Side-chain replacements in an antibody Fv against a carrier domain-containing protein

The starting design is an antibody Fv modelled against a carrier domain-containing protein from the Rhizobium/Agrobacterium group. Its heavy chain faces an acidic loop and a helix, while its light chain lies across neighbouring strands and loops.

Target: MRPAEREVVFSKRALAATITGIDSDDGADDMIVGLSLGEAILFVAEEAGIGASNAHVSYGESRTLSYTDCLSVYRDFGLSLKADAKS

Starting design: VH: QVQLVQSGAEVKKPGASVKVSCKASGYTFRQKLLNWMRQAPGQGLEWMGWILSSFSEAKYADKFQGRVTFTLDTSISTAYMELSRLRSDDTAVYYCARRKSTTLGIEYWGQGTLVTVSS VL: DVVMTQSPLSLPVTLGQPASISCRSSQSLLDAEGYLLLHWYLQKPGQSPQLLIYKASNRASGVPDRFSGSGSGTDFTLKISRVEAEDVGVYYCMQNLLSPFTFGQGTKLEIK

The predicted pose of the binder on its target:
Amino acid sequence: MRPAEREVVFSKRALAATITGIDSDDGADDMIVGLSLGEAILFVAEEAGIGASNAHVSYGESRTLSYTDCLSVYRDFGLSLKADAKS
Amino acid sequence: QVQLVQSGAEVKKPGASVKVSCKASGYTFRQKLLNWMRQAPGQGLEWMGWILSSFSEAKYADKFQGRVTFTLDTSISTAYMELSRLRSDDTAVYYCARRKSTTLGIEYWGQGTLVTVSS
Amino acid sequence: DVVMTQSPLSLPVTLGQPASISCRSSQSLLDAEGYLLLHWYLQKPGQSPQLLIYKASNRASGVPDRFSGSGSGTDFTLKISRVEAEDVGVYYCMQNLLSPFTFGQGTKLEIK
Repeated sequence: MRPAEREVVFSKRALAATITGIDSDDGADDMIVGLSLGEAILFVAEEAGIGASNAHVSYGESRTLSYTDCLSVYRDFGLSLKADAKS
Repeated sequence: QVQLVQSGAEVKKPGASVKVSCKASGYTFRQKLLNWMRQAPGQGLEWMGWILSSFSEAKYADKFQGRVTFTLDTSISTAYMELSRLRSDDTAVYYCARRKSTTLGIEYWGQGTLVTVSS
Repeated sequence: DVVMTQSPLSLPVTLGQPASISCRSSQSLLDAEGYLLLHWYLQKPGQSPQLLIYKASNRASGVPDRFSGSGSGTDFTLKISRVEAEDVGVYYCMQNLLSPFTFGQGTKLEIK
């Protein structure tokens, strides 16, 4: 993901987002709704271990971030995203 | 089968704190948003916030920020809501409730806990 | 915040007659996966809310087929084809697309 693209994603952090591709222990939940894009990126990037590497974050009209996309945005903007989530 | 069982009614004086418990059964207590709502007598439902059980990360509605704390004890599958500096307009029934993945709606509700704040 | 506006707030209905409740959101409730994150609840007297309709148009388990939901984007409707005595209570629409999750003001349905 190019630096300018990461900046655009960060600028849209308040949009509603949906996480897919997250496995849960009970096998029933494969989607998470009700998060902002910023919150979804934090969840995906900080959820280390099994199941997170297949995660996708969908937002806006047909825009999707892969797991590695989320890590790239987190690397550049993680502290700013955390500050927004705690406010 | 998913069940949410809440602690009993409380009577408090203004300025006190209250801690409501919500014991969950019938689902994995990980990667679930557990919501807290309240309803003042004769009034509508109000969302207070959620806690994400996988990391104990919480989000609070702005009007409660600084006064409410959500916590988890995963060893006993129990969530807690603590509301501090109580005032008379905090008198309400407090609910915990959880989303169901197939509906994406908040489908599982506790029975409610009446908290009465009076001098 | 997403504002949810219900109408009417009071709905007296004759037994066996249809009823209709409107809910409007201040912004689209369509998520990025194409779901409408608008849900309807019935709170019967003295009870916790119960899910009635999810994702705008789907009946929850055990809900009679006289209940139906419809809508798109920002305008949603709950219909009861023939009102029965057990339908008495307060109906709420709710969105969980974005925090804070918000409810409509409620529609009190009662038999006249």

With each chain numbered sequentially, heavy-chain Arg30, Lys32, Lys59 and Arg98 form salt bridges to target carboxylates. Heavy-chain Trp50, Leu52 and Leu104 cover target Leu35, Phe43 and Val33, respectively, and the light chain reaches target Ala16, Thr18, Gly34 and Ser58. All structures and outcomes here come from computation, not measurement. Each design modifies the working design, the best so far.

1. Light-chain Asn96Tyr replaces a CDR-L3 residue that only grazes target Val33 and Gly34. The result is a large predicted loss, and the start remains the working design. No reliable pose emerges; the ring may be too bulky for this space.

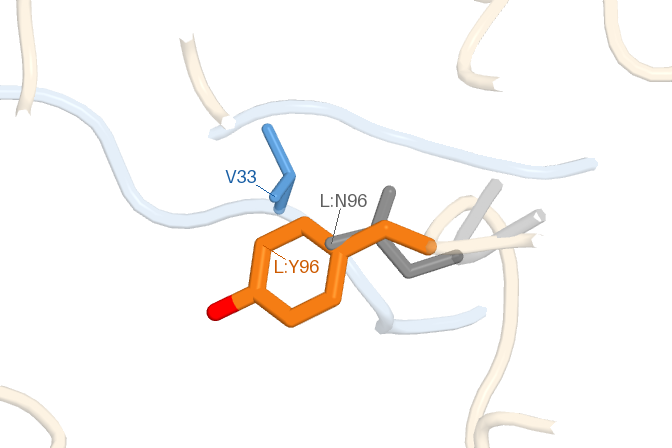
Light-chain Asn96Tyr near target Val33, with the old side chain gray, the new one orange and the target blue. Each close-up shows one of several predicted models, with close polar atoms joined by dashes; the text counts only contacts that most of the models share.

2. Light-chain Phe101Arg changes a CDR-L3 ring that rests on target Gly34. A large predicted loss follows, so phenylalanine stays. The complex is uncertain, but glycine leaves its backbone exposed, and a flat ring probably covers that surface better than a flexible, charged chain.

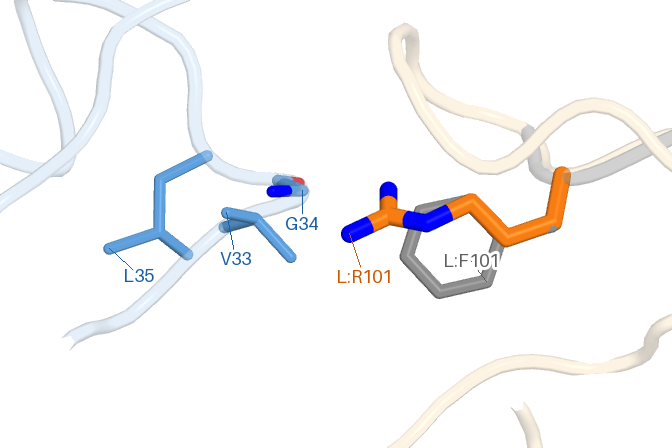
Light-chain Phe101Arg, overlaid on the earlier pose, with target Val33, Gly34 and Leu35.

3. Heavy-chain Phe55Leu/light-chain Phe101Val shrinks two aromatic residues, one in CDR-H2 against target Phe43 and Glu47, the other against Gly34. The pair is dropped after a large predicted loss. With no dependable pose, reduced packing is a plausible cause that cannot be assigned to either site.

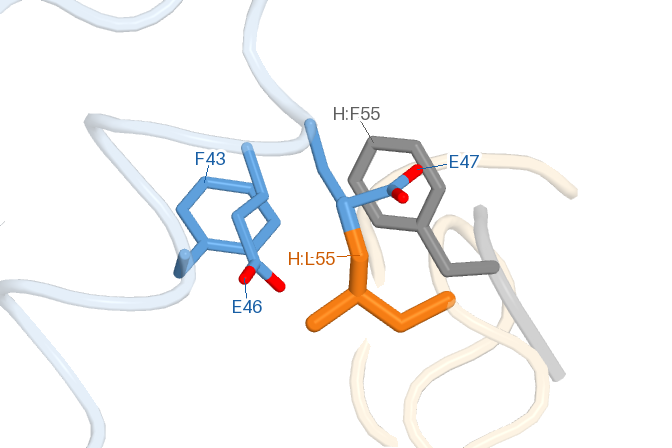
Heavy-chain Phe55Leu with target Phe43, Glu46 and Glu47.

4. Heavy-chain Lys100Ser alters a CDR-H3 residue with no consistent target contact. It brings a predicted gain and enters the working design. Serine makes no lasting contact either, and heavy-chain Lys32, Arg98 and Ser101 each lose an interaction with target Asp29. The contacts do not explain the gain.

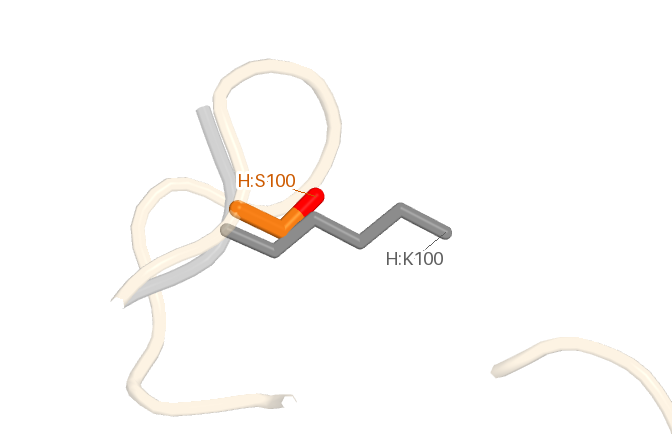
Heavy-chain Lys100Ser, with no target residue near enough to draw.

5. Heavy-chain Lys59Tyr/Ser101Tyr replaces a CDR-H2 lysine salt-bridged to target Glu39 and a CDR-H3 serine lying against Asp29. This design shows a large predicted loss and is set aside. It cannot be placed confidently; the missing charge, crowding at the acidic loop, or both may be responsible.

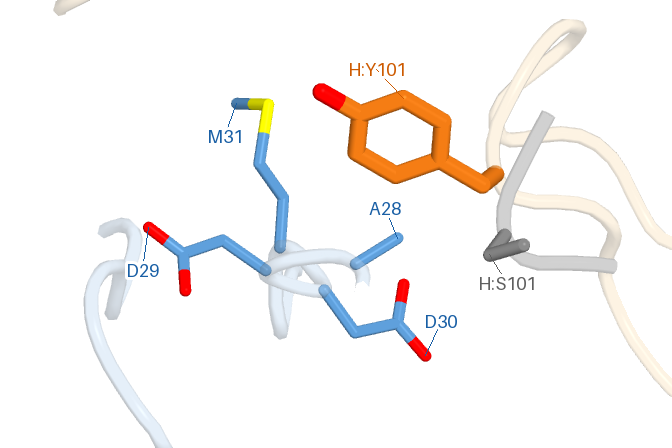
Heavy-chain Ser101Tyr with target Ala28, Asp29, Asp30 and Met31.

6. Heavy-chain Phe55Leu/light-chain Ala32Asp changes a ring now touching target Glu47 and Ile50 and a CDR-L1 alanine nestled against Ser58 and Tyr59. The predicted loss is large, and neither replacement is kept. No clear pose results. Burying a carboxylate could be costly, although Phe55Leu also appears in design 3 and may contribute.

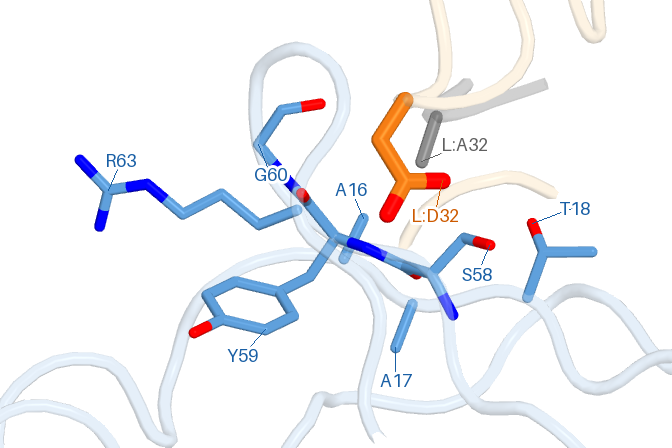
Light-chain Ala32Asp, overlaid on the earlier pose, near target Thr18, Ser58 and Tyr59.

7. Heavy-chain Gln31Asn/Glu57Phe changes a CDR-H1 glutamine that brushes target Ile22, Asp23, Ser24 and Ile50, and a CDR-H2 glutamate close to target Glu46 and Glu47. A large predicted gain makes this the working design. Asn31 rests on target Ile22 and hydrogen-bonds to the Asp23 backbone, while Phe57 lies along target Glu39, Leu42, Phe43 and Glu47. Light-chain Asn96 loses a backbone hydrogen bond to target Gly34. Exchanging charge repulsion for packing on the helix probably helps, though neither replacement is tested alone.

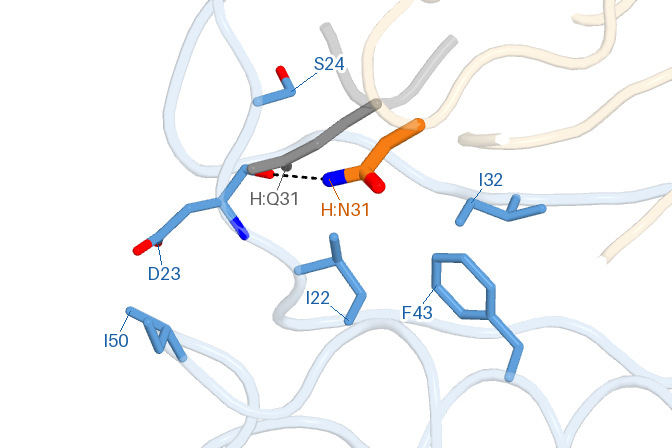
Heavy-chain Gln31Asn near target Ile22, Asp23, Ser24 and Ile50.

8. Heavy-chain Arg30His replaces a CDR-H1 arginine now salt-bridged to target Asp25. The prediction is essentially unchanged, and arginine stays. Histidine merely skims target Asp23, suggesting that this salt bridge contributes little.

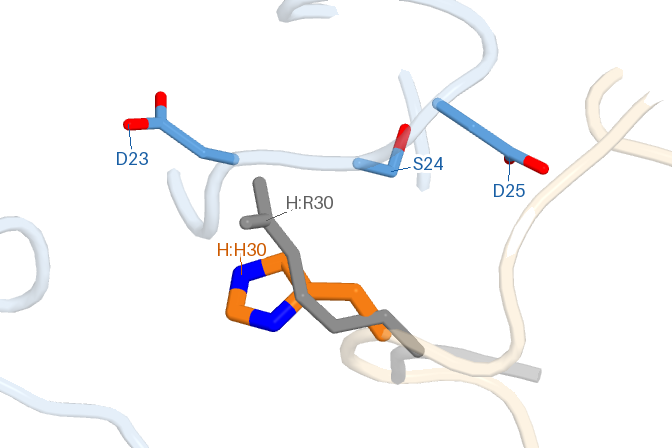
Heavy-chain Arg30His with target Asp23, Ser24 and Asp25.

9. Heavy-chain Leu52Glu changes a CDR-H2 leucine seated against target Leu35 and Phe43. Leucine is retained, as the predicted loss is large. Glutamate finds no stable partner, although light-chain Asn96 regains its backbone bond to target Gly34. This hydrophobic patch likely offers a carboxylate nothing to compensate for shedding water.

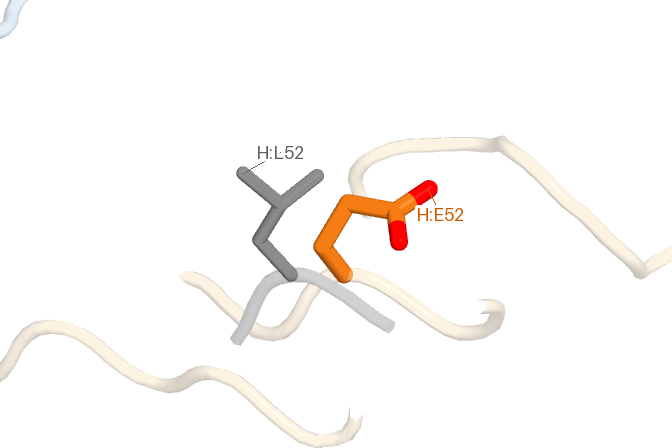
Heavy-chain Leu52Glu, with the old binder overlaid on the new pose and no target residue near enough to draw.

10. Heavy-chain Lys59Val/light-chain Leu98Asp replaces the salt-bridge partner of target Glu39 and a CDR-L3 leucine touching Ala16 and Ser36. Together they give a large predicted loss and are discarded. The pose is unresolved; losing the ion pair or putting charge on a nonpolar contact could each matter.

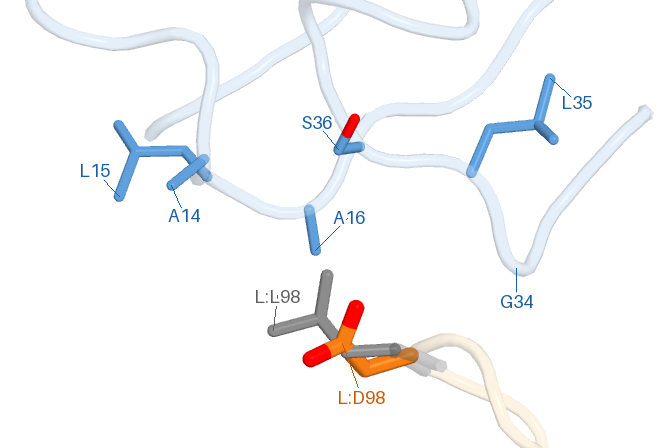
Light-chain Leu98Asp near target Ala16, Gly34 and Ser36.

11. Heavy-chain Phe57Met/Leu104Met is combined with light-chain Ala32Phe/Asn96Ser. In that order, the old residues contact the target helix, Val33, the Ser58–Tyr59 pair and, lightly, Val33 and Gly34. A large predicted loss leaves the working design in place. Met57 keeps only target Phe43, Met104 shifts to Met31, Phe32 meets Thr18 and Ser58, and Ser96 remains marginal. Light-chain Asp31 and Glu33 lose contacts with target Thr18, while light-chain Ser99 gains hydrogen bonding to Gly34. Reduced helix coverage and a disturbed CDR-L1 are both possible causes.

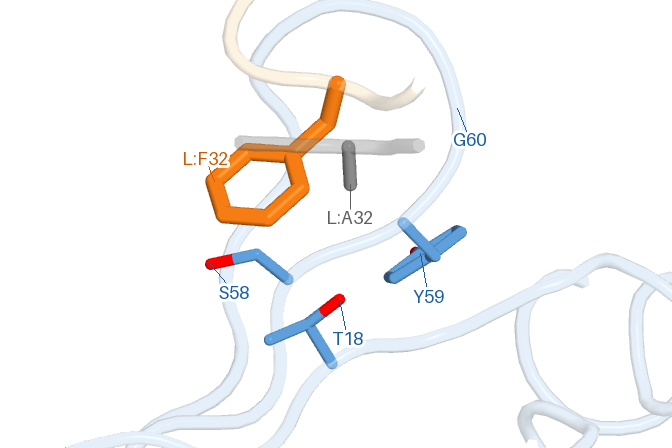
Light-chain Ala32Phe with target Thr18, Ser58, Tyr59 and Gly60.

12. Heavy-chain Lys59Asn changes only the lysine paired with target Glu39. The outcome is a large predicted loss, so lysine remains. Asparagine hydrogen-bonds to Glu39, and heavy-chain Asn31 loses its bond to the target Asp23 backbone. A short neutral donor apparently cannot substitute for lysine's charge and reach, consistent with designs 5 and 10.

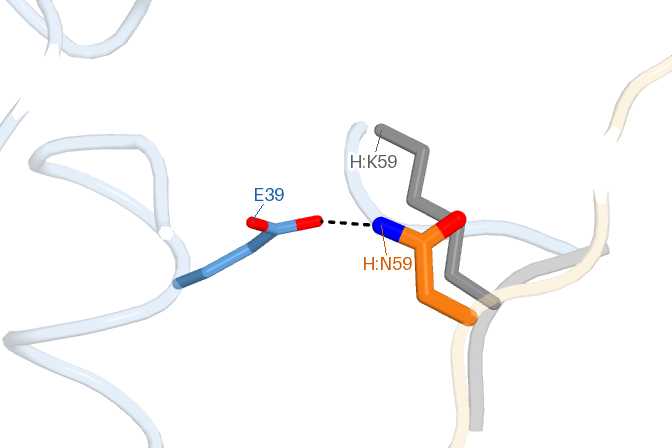
Heavy-chain Lys59Asn with target Glu39.

13. Heavy-chain Ser54Tyr/Ser101Thr accompanies light-chain Glu33Asp/Leu98Asp. Beforehand, Ser54 grazes target Glu47 and Ser101 hydrogen-bonds to Asp26; Glu33 touches target Thr18 and Met31 and bonds to Ser58, while Leu98 meets Ala16 and Ser36. The set yields a large predicted loss and is dropped. No trustworthy pose reveals the cause, though Leu98Asp, shared with design 10, is one suspect.

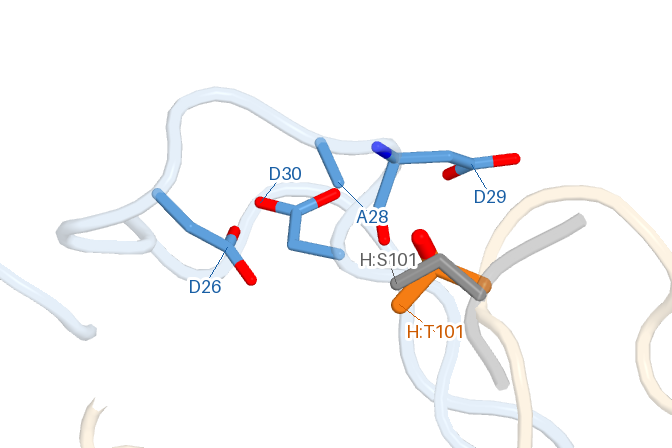
Heavy-chain Ser101Thr with target Asp26, Ala28, Asp29 and Asp30.

14. Heavy-chain Arg99Ile replaces a CDR-H3 arginine that forms a salt bridge with target Asp30 and a hydrogen bond to the Met31 backbone. A predicted gain carries it into the working design. Isoleucine only brushes target Val33, so contacts alone give no explanation. Perhaps accommodating arginine costs more than its bonds repay.

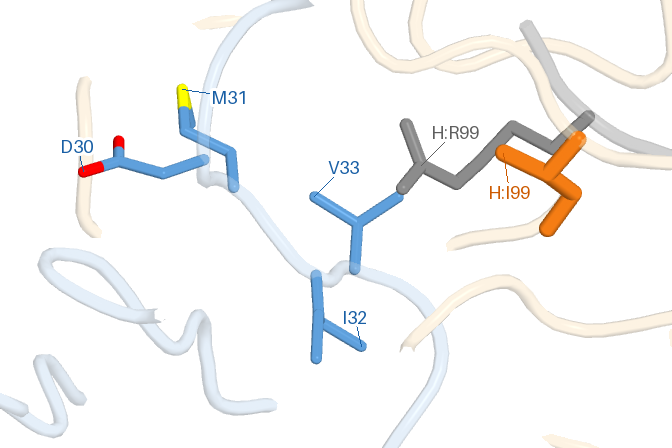
Heavy-chain Arg99Ile with target Asp30, Met31, Ile32 and Val33.

15. Heavy-chain Arg30Lys/Ile99Asp joins light-chain Glu33Leu/Tyr35Asn. Arg30 pairs with target Asp25 and Ile99 skims Val33; Glu33 contacts target Thr18, Met31 and Ser58, and Tyr35 rests on Met31. The combination produces a predicted gain and becomes the working design. Lys30 lies against target Asp23 and Ser24, and the backbone of heavy-chain residues 28 to 30 now hydrogen-bonds to Asp25. Leu33 covers target Thr18 and Ser58, while Asp99 and Asn35 scarcely reach target Asp26 and Met31, respectively. A closer CDR-H1 fit or leucine's nonpolar surface may help, but the contributions cannot be separated.

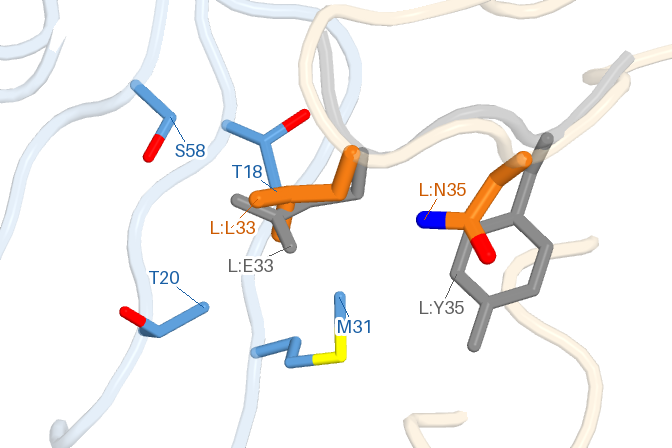
Light-chain Glu33Leu/Tyr35Asn with target Thr18, Thr20, Met31 and Ser58.

16. Heavy-chain Phe55Arg/Ala58Thr comes with light-chain Asp31Asn/Leu98Gln. Neither heavy-chain residue now holds a target contact, while Asp31 hydrogen-bonds to target Thr18 and Leu98 rests on Ala16. The prediction stays about level, and the working design stands. Arg55 and Thr58 remain unengaged, light-chain Asn31 preserves the bond, and Gln98 lightly touches target Ala16 and Gly34. The replacements probably spare the important interactions.

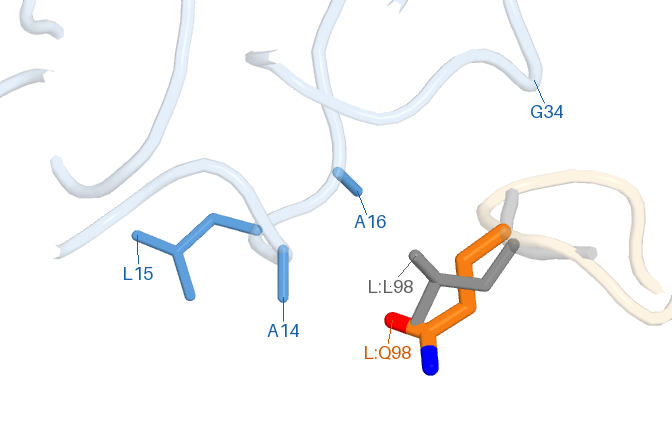
Light-chain Leu98Gln with target Ala14, Leu15, Ala16 and Gly34.

Design 15 is the best overall, with a confidently modelled interface and a large predicted gain over the start. It carries heavy-chain Arg30Lys/Gln31Asn/Glu57Phe/Arg99Asp/Lys100Ser and light-chain Glu33Leu/Tyr35Asn.

Final design: VH: QVQLVQSGAEVKKPGASVKVSCKASGYTFKNKLLNWMRQAPGQGLEWMGWILSSFSFAKYADKFQGRVTFTLDTSISTAYMELSRLRSDDTAVYYCARDSSTTLGIEYWGQGTLVTVSS VL: DVVMTQSPLSLPVTLGQPASISCRSSQSLLDALGNLLLHWYLQKPGQSPQLLIYKASNRASGVPDRFSGSGSGTDFTLKISRVEAEDVGVYYCMQNLLSPFTFGQGTKLEIK

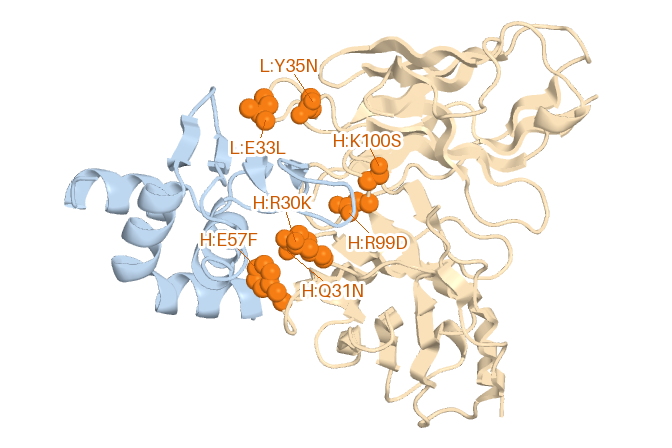
The final complex, with the target pale blue, the binder pale orange and side chains that differ from the start as orange spheres.

Around the target's helix, the predictions favor hydrophobic cover from heavy-chain Trp50, Leu52 and Phe57 over Leu35, Leu42 and Phe43, with heavy-chain Lys59 pairing with Glu39. At the acidic loop, the favored design uses CDR-H1 backbone hydrogen bonds, small polar heavy-chain Asn31 and Ser101, and basic heavy-chain Lys32 and Arg98 beside target Asp26. Not every salt bridge is needed, since the heavy-chain arginines at 30 and 99 appear dispensable.

On the light chain, the predictions favor Phe101 over target Gly34 and a compact residue at 96. Less certainly, since the evidence comes from combined replacements, they favor a hydrogen-bonding residue at 31, a small one at 32, leucine at 33 and an uncharged one at 98. The clearest things to avoid are an acid at heavy-chain 52, loss of the lysine at heavy-chain 59, tyrosine at light-chain 96 and arginine at light-chain 101.